User: The target is bacterial ADP-ribose pyrophosphatase.

Target sequence: MHLFEKTIDSEVKYEGKILTVCSDKAELENGAIVSRDVIRHSGGVGVVPVTDEGDVLFVRQFRYPFQKVLMEIPAGKLNPGEDHAEAGRRELQEETGCTCKQFRYMGYMIPTPAYCQEITHMYLATGLEGGKQNLDDDEFLEVVKIPLDKAVEMVMNGEIEDGKTQLALLKAKMILG

Starting minibinder: GNPDVDRLKAMVERLKKDAPKDDPERNARKAKYIAALARLVLEEGEDLTEEDRQELIDIYNKSKELLKKYKEKQNQ

Modelled complex:
Amino acid sequence: MHLFEKTIDSEVKYEGKILTVCSDKAELENGAIVSRDVIRHSGGVGVVPVTDEGDVLFVRQFRYPFQKVLMEIPAGKLNPGEDHAEAGRRELQEETGCTCKQFRYMGYMIPTPAYCQEITHMYLATGLEGGKQNLDDDEFLEVVKIPLDKAVEMVMNGEIEDGKTQLALLKAKMILG
Amino acid sequence: GNPDVDRLKAMVERLKKDAPKDDPERNARKAKYIAALARLVLEEGEDLTEEDRQELIDIYNKSKELLKKYKEKQNQ
């Protein structure tokens, strides 16, 4: 079969709190057997929340693997059995304190297809209400407001580095014009 | 009435009230955003009455008018 690799074997090498690392053996289309590293992940969701004034709410959060603060849209992992729309509304509420009157699906992305099963769903939230955070015990973040057009400029000039944030902002800009 | 229409009308009125004391560039961005939302509600609305549709059209047109006004002030 063209453009296909058959899974021969799959072995869990590490089972962590948020991910599982597997070492698979796969048969290539030419019959060769190779090793493939796979990270199993339950997936996530990101939300572009836009105020009535046209400002996007961002969170600034320390990202341990990179040892720095990133500017991101509100986002988080799905809970077991949780619908991604419910997760998006929950993460919006937890990180910004906001609920929303409109919640538009913008599709999903695959951040790292070479070895990670993560899928990140994206939403545009408008008609925001509230604004008091409800963070987990180990979460520390700061809410920042930036006009949508300015945020897109920051994407284009490299000031916003997070991939899901860049894609969701650009999609939101295309939707809103 | 329709909650989306009511919210958009309030947004237009708030923009007009605040505009004299605010930055013309910021006012233009707000007007552009209101127009964009009115268009989305029109495109996505399935249960809009004929009156609601006309009010959204009026909001859209007014917001585009305000956008032009504030862009002209931005250039002064």

All structures and outcomes here are computed predictions, with no experimental check behind them.

Explain what L40Q does to the binder's predicted binding.

Reply: It severely impairs predicted binding. L40, on the binder's second helix, rests against the target's R104 and I175. With glutamine there, the binder has no reliable placement on the target. A polar amide is probably a poor substitute for leucine beside isoleucine and the hydrocarbon stem of arginine.

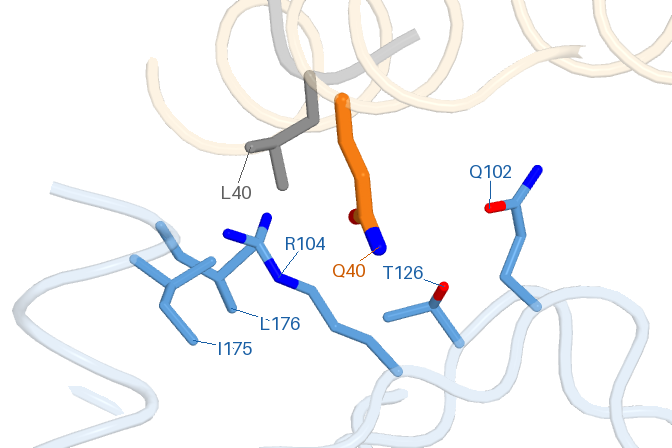
L40Q, with the old side chain in gray, the new one in orange, and target residues including R104 and I175 in blue. Only one of the repeated predictions is pictured each time, with dashes for its possible hydrogen bonds; a bond that most other predictions lack is treated as absent in the text.

User: Claim: the L40W variant and the starting design are predicted to bind about equally. True or false?

Reply: False; the variant is predicted to bind far worse, and how it would dock is uncertain. Tryptophan is hydrophobic, but its double ring may be too bulky for the space leucine occupies.

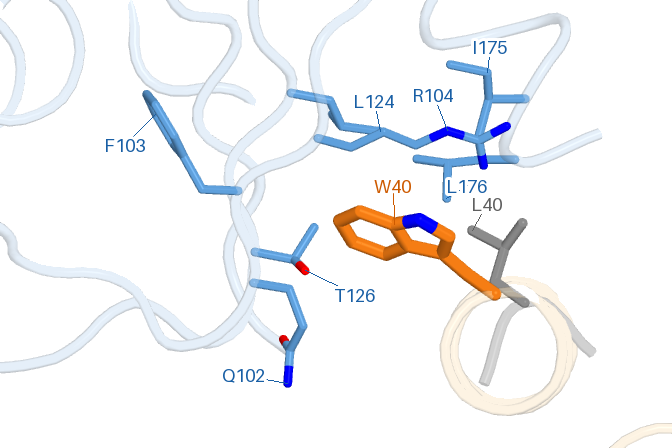
L40W among target residues including R104, L124, T126 and I175.

User: What happens to binding if we go with R7P?

Reply: Predicted binding gets much weaker. R7, on the binder's first helix, forms salt bridges with the target's D52 and E129, lies against G127 and hydrogen-bonds to the backbone of L128. The variant has no well-defined bound position. Proline cannot supply those polar interactions and may also distort the helix.

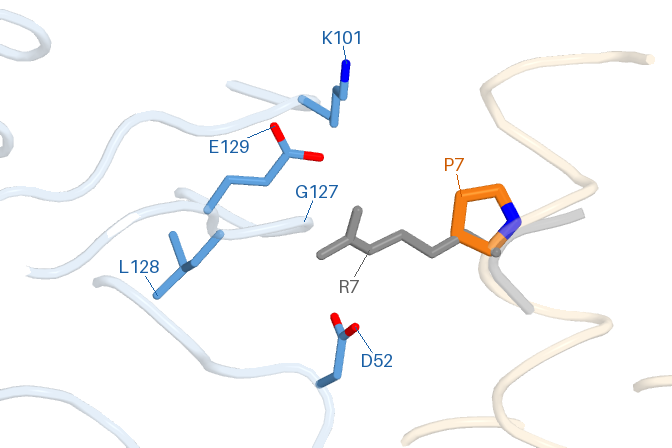
R7P overlaid on the earlier design's pose, with target residues D52, G127, L128 and E129.

User: Assess whether the M11H variant is likely to gain or lose affinity.

Reply: It is predicted to lose affinity. M11, on the first helix, leans on the target's D52. Histidine keeps that contact and adds a hydrogen bond to it, but the binder shifts. Its L37 now meets D52 and its E43 pairs with target R104, while R7 loses target G127, L128 and E129. The gains apparently fail to repay that loss.

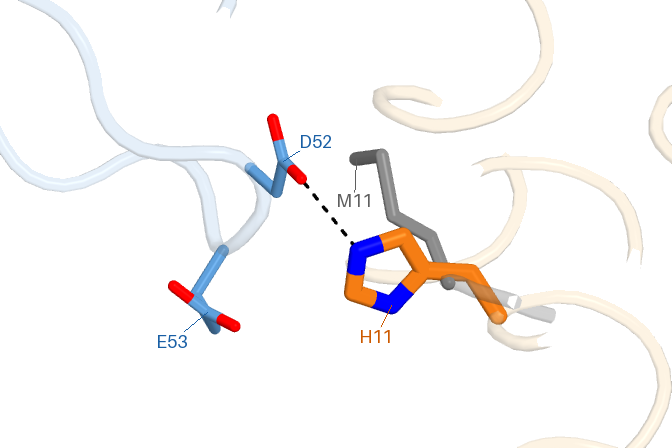
M11H beside target residues D52 and E53.

User: Explain what A36W does to binding.

Reply: It is expected to impair binding heavily. The small A36, on the second helix, sits against the target's L176. Tryptophan leaves no dependable picture of the complex, plausibly because it keeps the helix from approaching so closely.

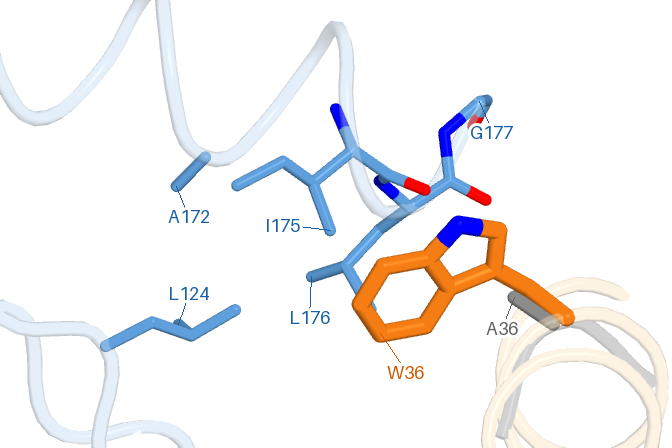
A36W overlaid on the earlier design's pose, near target residues I175, L176 and G177.

User: Claim: the A36S variant and the best design so far have about equal predicted binding. True or false?

Reply: True, the predictions are about equal. Serine preserves the contact with target L176 and adds a hydrogen bond to its backbone, without evident benefit. Alongside A36W, this suggests that small size is what counts here. The starting design remains the best so far.

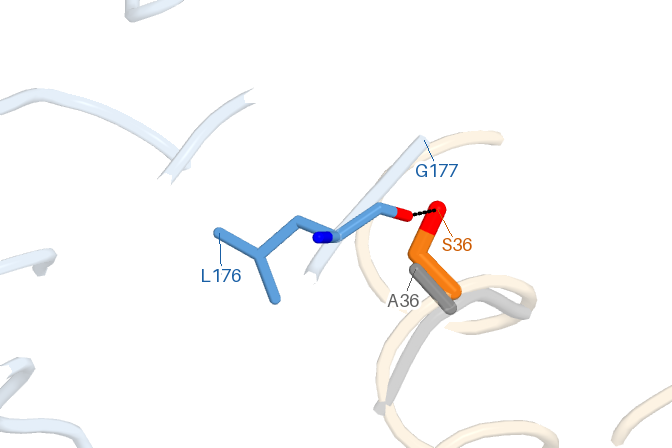
A36S with target residues L176 and G177.

User: What happens to binding with M11R?

Reply: Modelled binding gets far weaker. Arginine still lies against target D52 and adds salt bridges to D52 and E53, while binder K32 and Y33 pick up contacts. However, R7 lets go of target G127 and L128, and Y33 leaves target V50. As with histidine, an attractive local interaction seems to come at R7's expense.

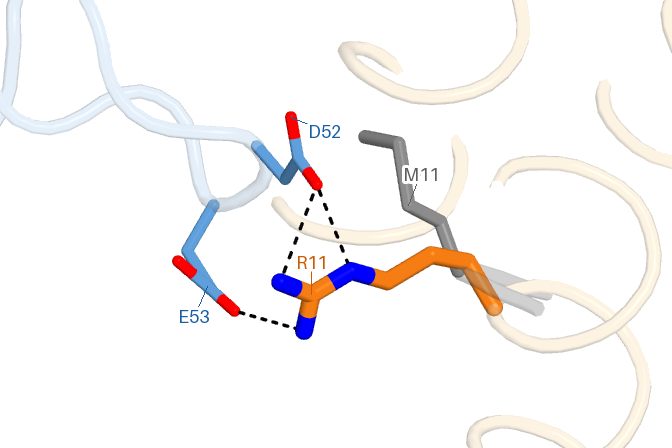
M11R next to target residues D52 and E53.

User: Is the L37M variant likely to gain or lose affinity?

Reply: It is expected to lose affinity. L37, on the second helix, only grazes the target's T126 and L176. Methionine settles against T126, but binder Y33 loses its contact with L176, and binder E44 no longer nestles against target R104. The longer side chain may unsettle its neighbors.

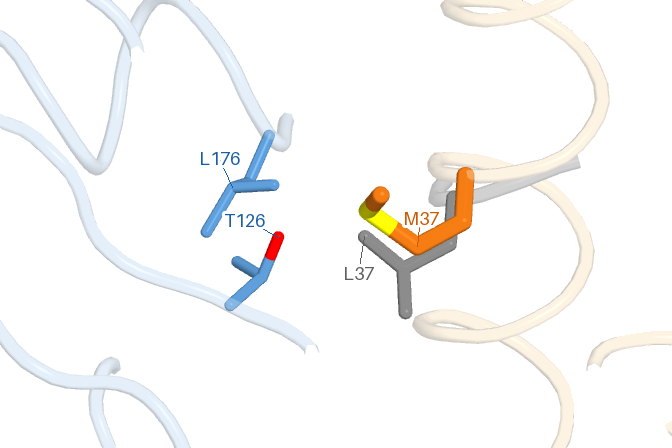
L37M with target residues T126 and L176.

User: Explain the effect of L40M on binding.

Reply: It greatly impairs computed binding. Where leucine fits against target R104 and I175, methionine merely brushes them and their neighbors. Binder K32 gains a hydrogen bond to the target backbone at G177, but R39 loses one at L176. With glutamine and tryptophan also faring poorly, leucine's branched shape seems to matter as well as its hydrophobicity.

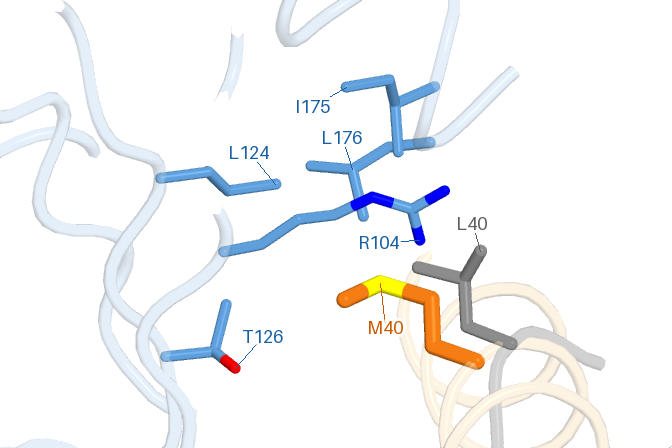
L40M among target residues R104, L124, T126, I175 and L176.

User: Claim: the L37Q variant is predicted to bind about as well as the best design so far. True or false?

Reply: False; its predicted binding is much worse. Glutamine turns leucine's light touch on target T126 into close contact and a hydrogen bond. Binder K32 and Y33 gain contacts too, but R7 loses target L128 and E129, and Y33 loses target L176. Both replacements at position 37 engage T126 while separating Y33 from L176, which looks like a poor trade.

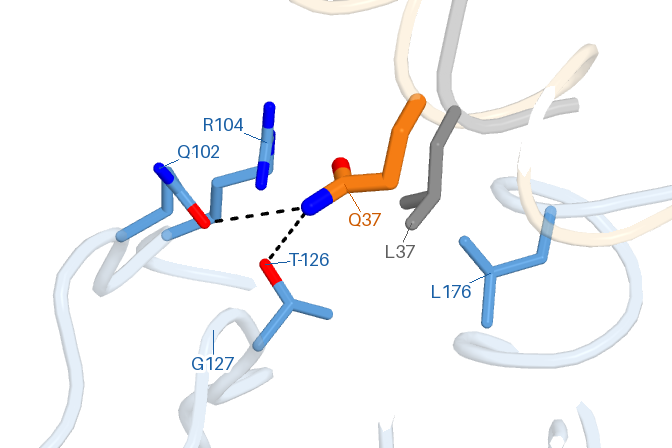
L37Q near target residues including T126, G127 and L176.

User: What happens to binding if we go with E44F?

Reply: Predicted binding falls sharply. E44, on the second helix, lies along the target's R104 and forms a salt bridge with it. Phenylalanine could in principle stack on arginine, but no convincing docked arrangement emerges. Losing the negative charge is a likely cause.

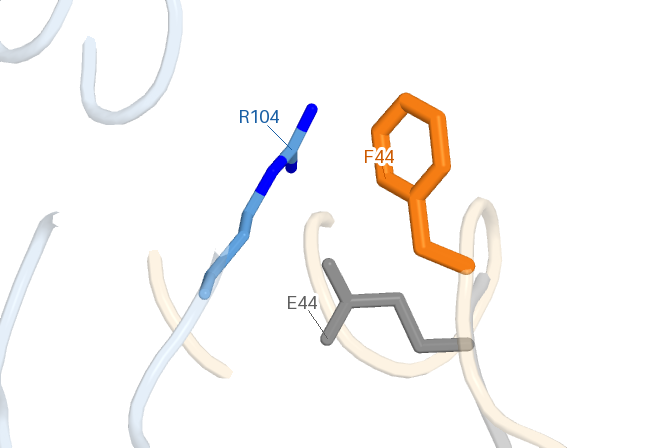
E44F beside target residue R104.

User: Assess whether the E44D variant is likely to gain or lose affinity.

Reply: It is predicted to lose a great deal. Aspartate retains the salt bridge to target R104 but not the snug contact. Binder E43 also pairs with R104 and K32 reaches target G177, yet R7 loses target G127 and L128, and R29 leaves target P147. Charge alone seems insufficient without glutamate's reach.

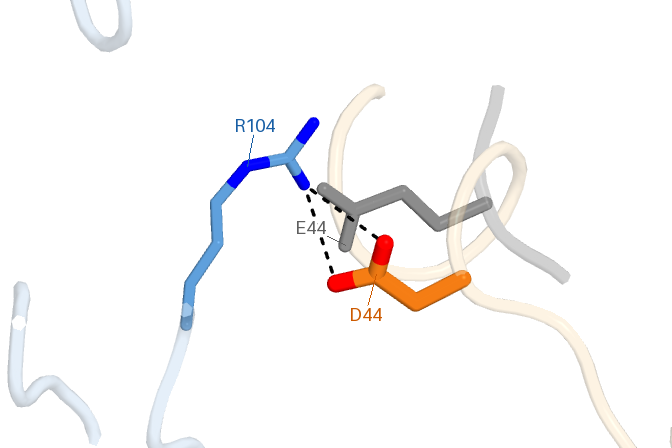
E44D beside target residue R104.

User: Explain what D4A does to binding.

Reply: It enhances predicted binding. D4, early in the first helix, hydrogen-bonds to the target's Q102, which alanine hardly reaches. The contacts do not explain the gain, though alanine's preference for helices or the removal of a negative charge near an acidic surface might contribute. D4A is carried forward in the best design so far.

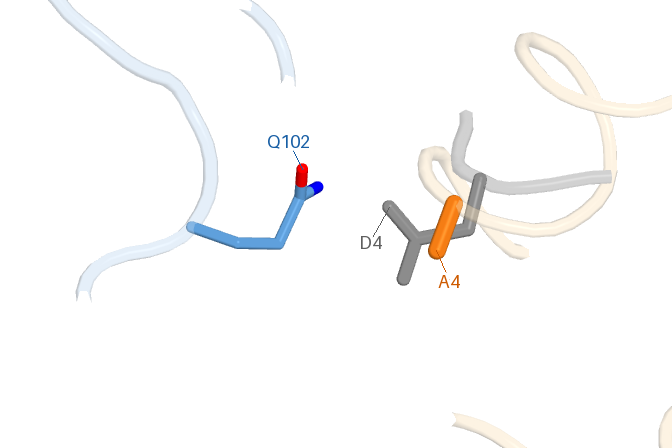
D4A with target residue Q102.

User: Claim: adding R7Y to the D4A design leaves predicted binding about the same. True or false?

Reply: False; the variant is expected to bind far worse, and it cannot be placed on the target with any certainty. Tyrosine is large and can hydrogen-bond, but it lacks the positive charge that pairs with target D52 and E129, which probably matters here.

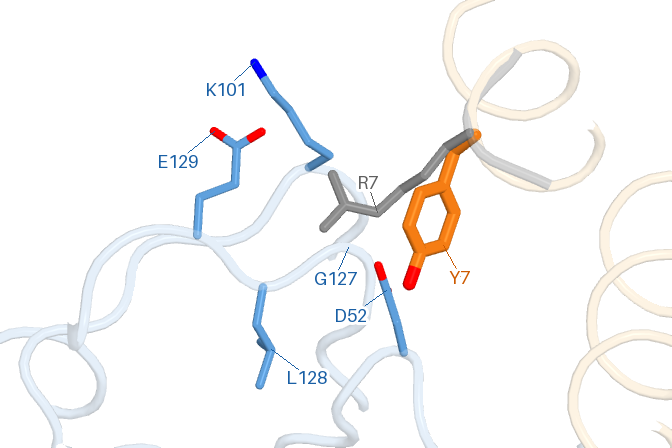
R7Y overlaid on the earlier design's pose, with target residues D52, G127, L128 and E129.

User: What happens to binding with K30R?

Reply: Predicted binding improves. Position 30, on the second helix, rests against the target's E53 with either side chain. The new interaction is a turn away, where binder R26 forms a salt bridge with target D55, so the benefit may be indirect. The best design so far becomes D4A/K30R.

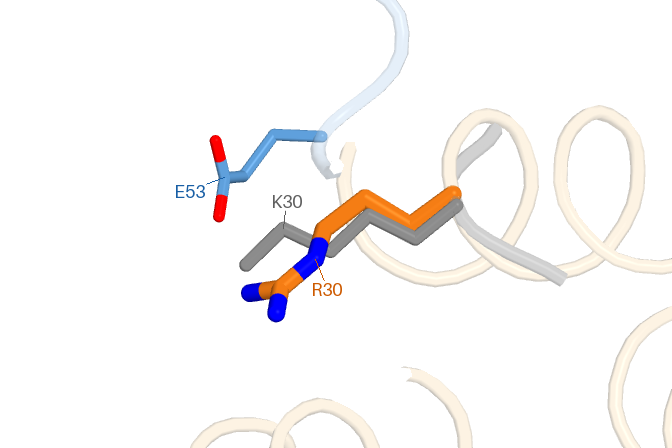
K30R next to target residue E53.

User: Is that design likely to gain or lose affinity with M11F?

Reply: It is predicted to lose substantially. Methionine lies against target D52, whereas phenylalanine yields no trustworthy bound structure. A rigid ring may not fit where a flexible chain does, close to R7's own contact with D52.

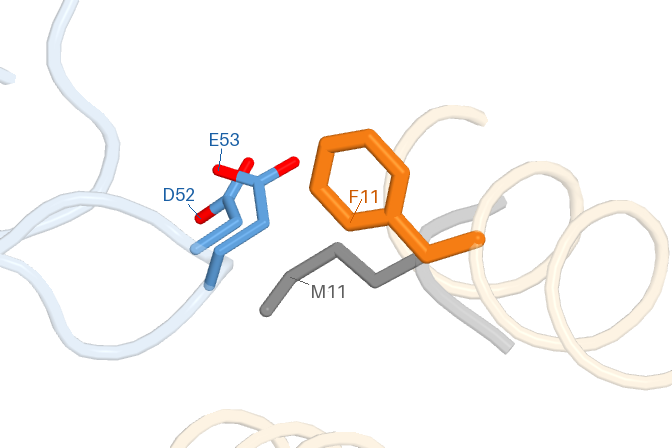
M11F with target residues D52 and E53.

User: Explain what R7E does to binding.

Reply: It strongly impairs modelled binding. Glutamate finds a salt bridge with the target's K101, but gives up arginine's network and puts a negative charge close to target D52. Like proline and tyrosine, it points to a need for arginine's charge and reach.

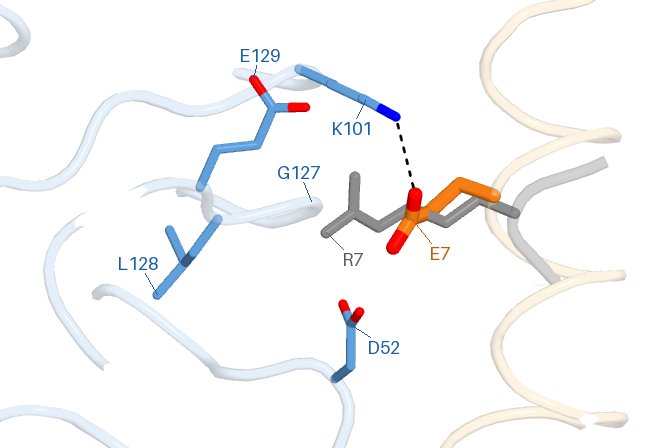
R7E among target residues including D52, K101 and E129.

User: Claim: the R14D variant and the best design so far are predicted to bind about equally. True or false?

Reply: True, computed binding is about equal. R14, on the first helix, forms salt bridges with target D52 and E53, while aspartate makes no lasting contact with the target. Those bridges apparently add little, perhaps because water competes for them. The mutation is not carried forward.

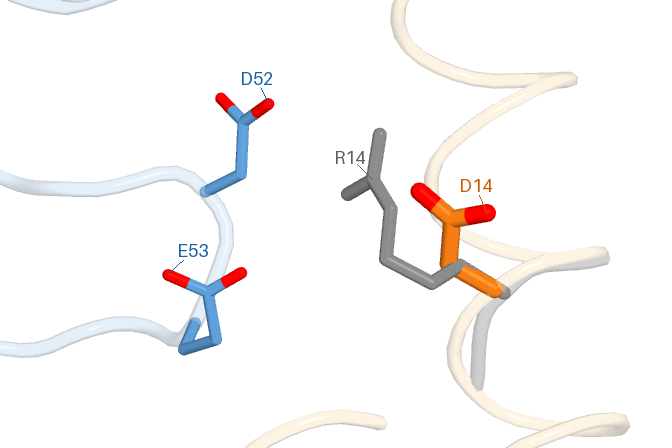
R14D with target residues D52 and E53.

User: Which design is best overall?

Reply: D4A/K30R, which is predicted to bind far better than the starting design and has a confidently modelled interface.

Final sequence: GNPAVDRLKAMVERLKKDAPKDDPERNARRAKYIAALARLVLEEGEDLTEEDRQELIDIYNKSKELLKKYKEKQNQ

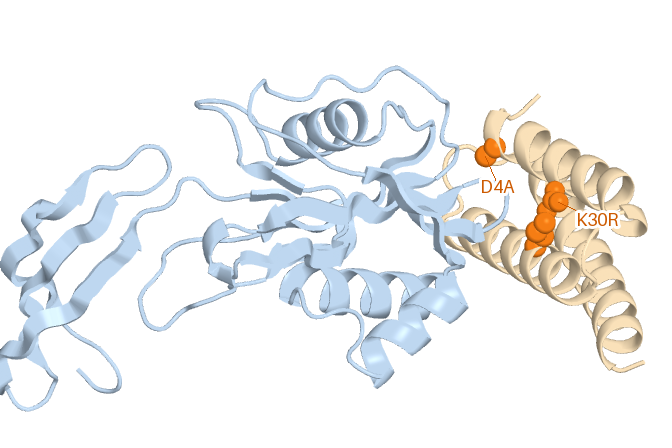
The final complex, with the target in pale blue, the binder in pale orange and the D4A/K30R side chains as orange spheres.

User: What does this target want from a binder?

Reply: The predictions favor arginine at binder position 7, bridging the target's acidic loop residues D52 and E129 and reaching the L128 backbone. They also favor leucine at 40 against target R104 and I175, and glutamate at 44 alongside R104. Even conservative swaps at 40 and 44 are very costly.

Position 36 suits a small side chain, alanine or serine, facing target L176. Methionine at 11 and leucine at 37 beat every replacement tried. Alanine is preferred to aspartate at 4, and arginine to lysine at 30, while the salt bridges from position 14 appear dispensable. Binder Y33 spans target V50, D52, G54 and L176, and binder R39 hydrogen-bonds to the target backbone at I175 and L176, though no variant tests either directly.

The predictions argue against large rings at 11, 36, 40 and 44, and against removing the charge at 7. They also discourage extra contacts at 11 or 37 that draw R7 or Y33 away from their partners, so a new hydrogen bond or salt bridge is best judged by what happens across the whole interface.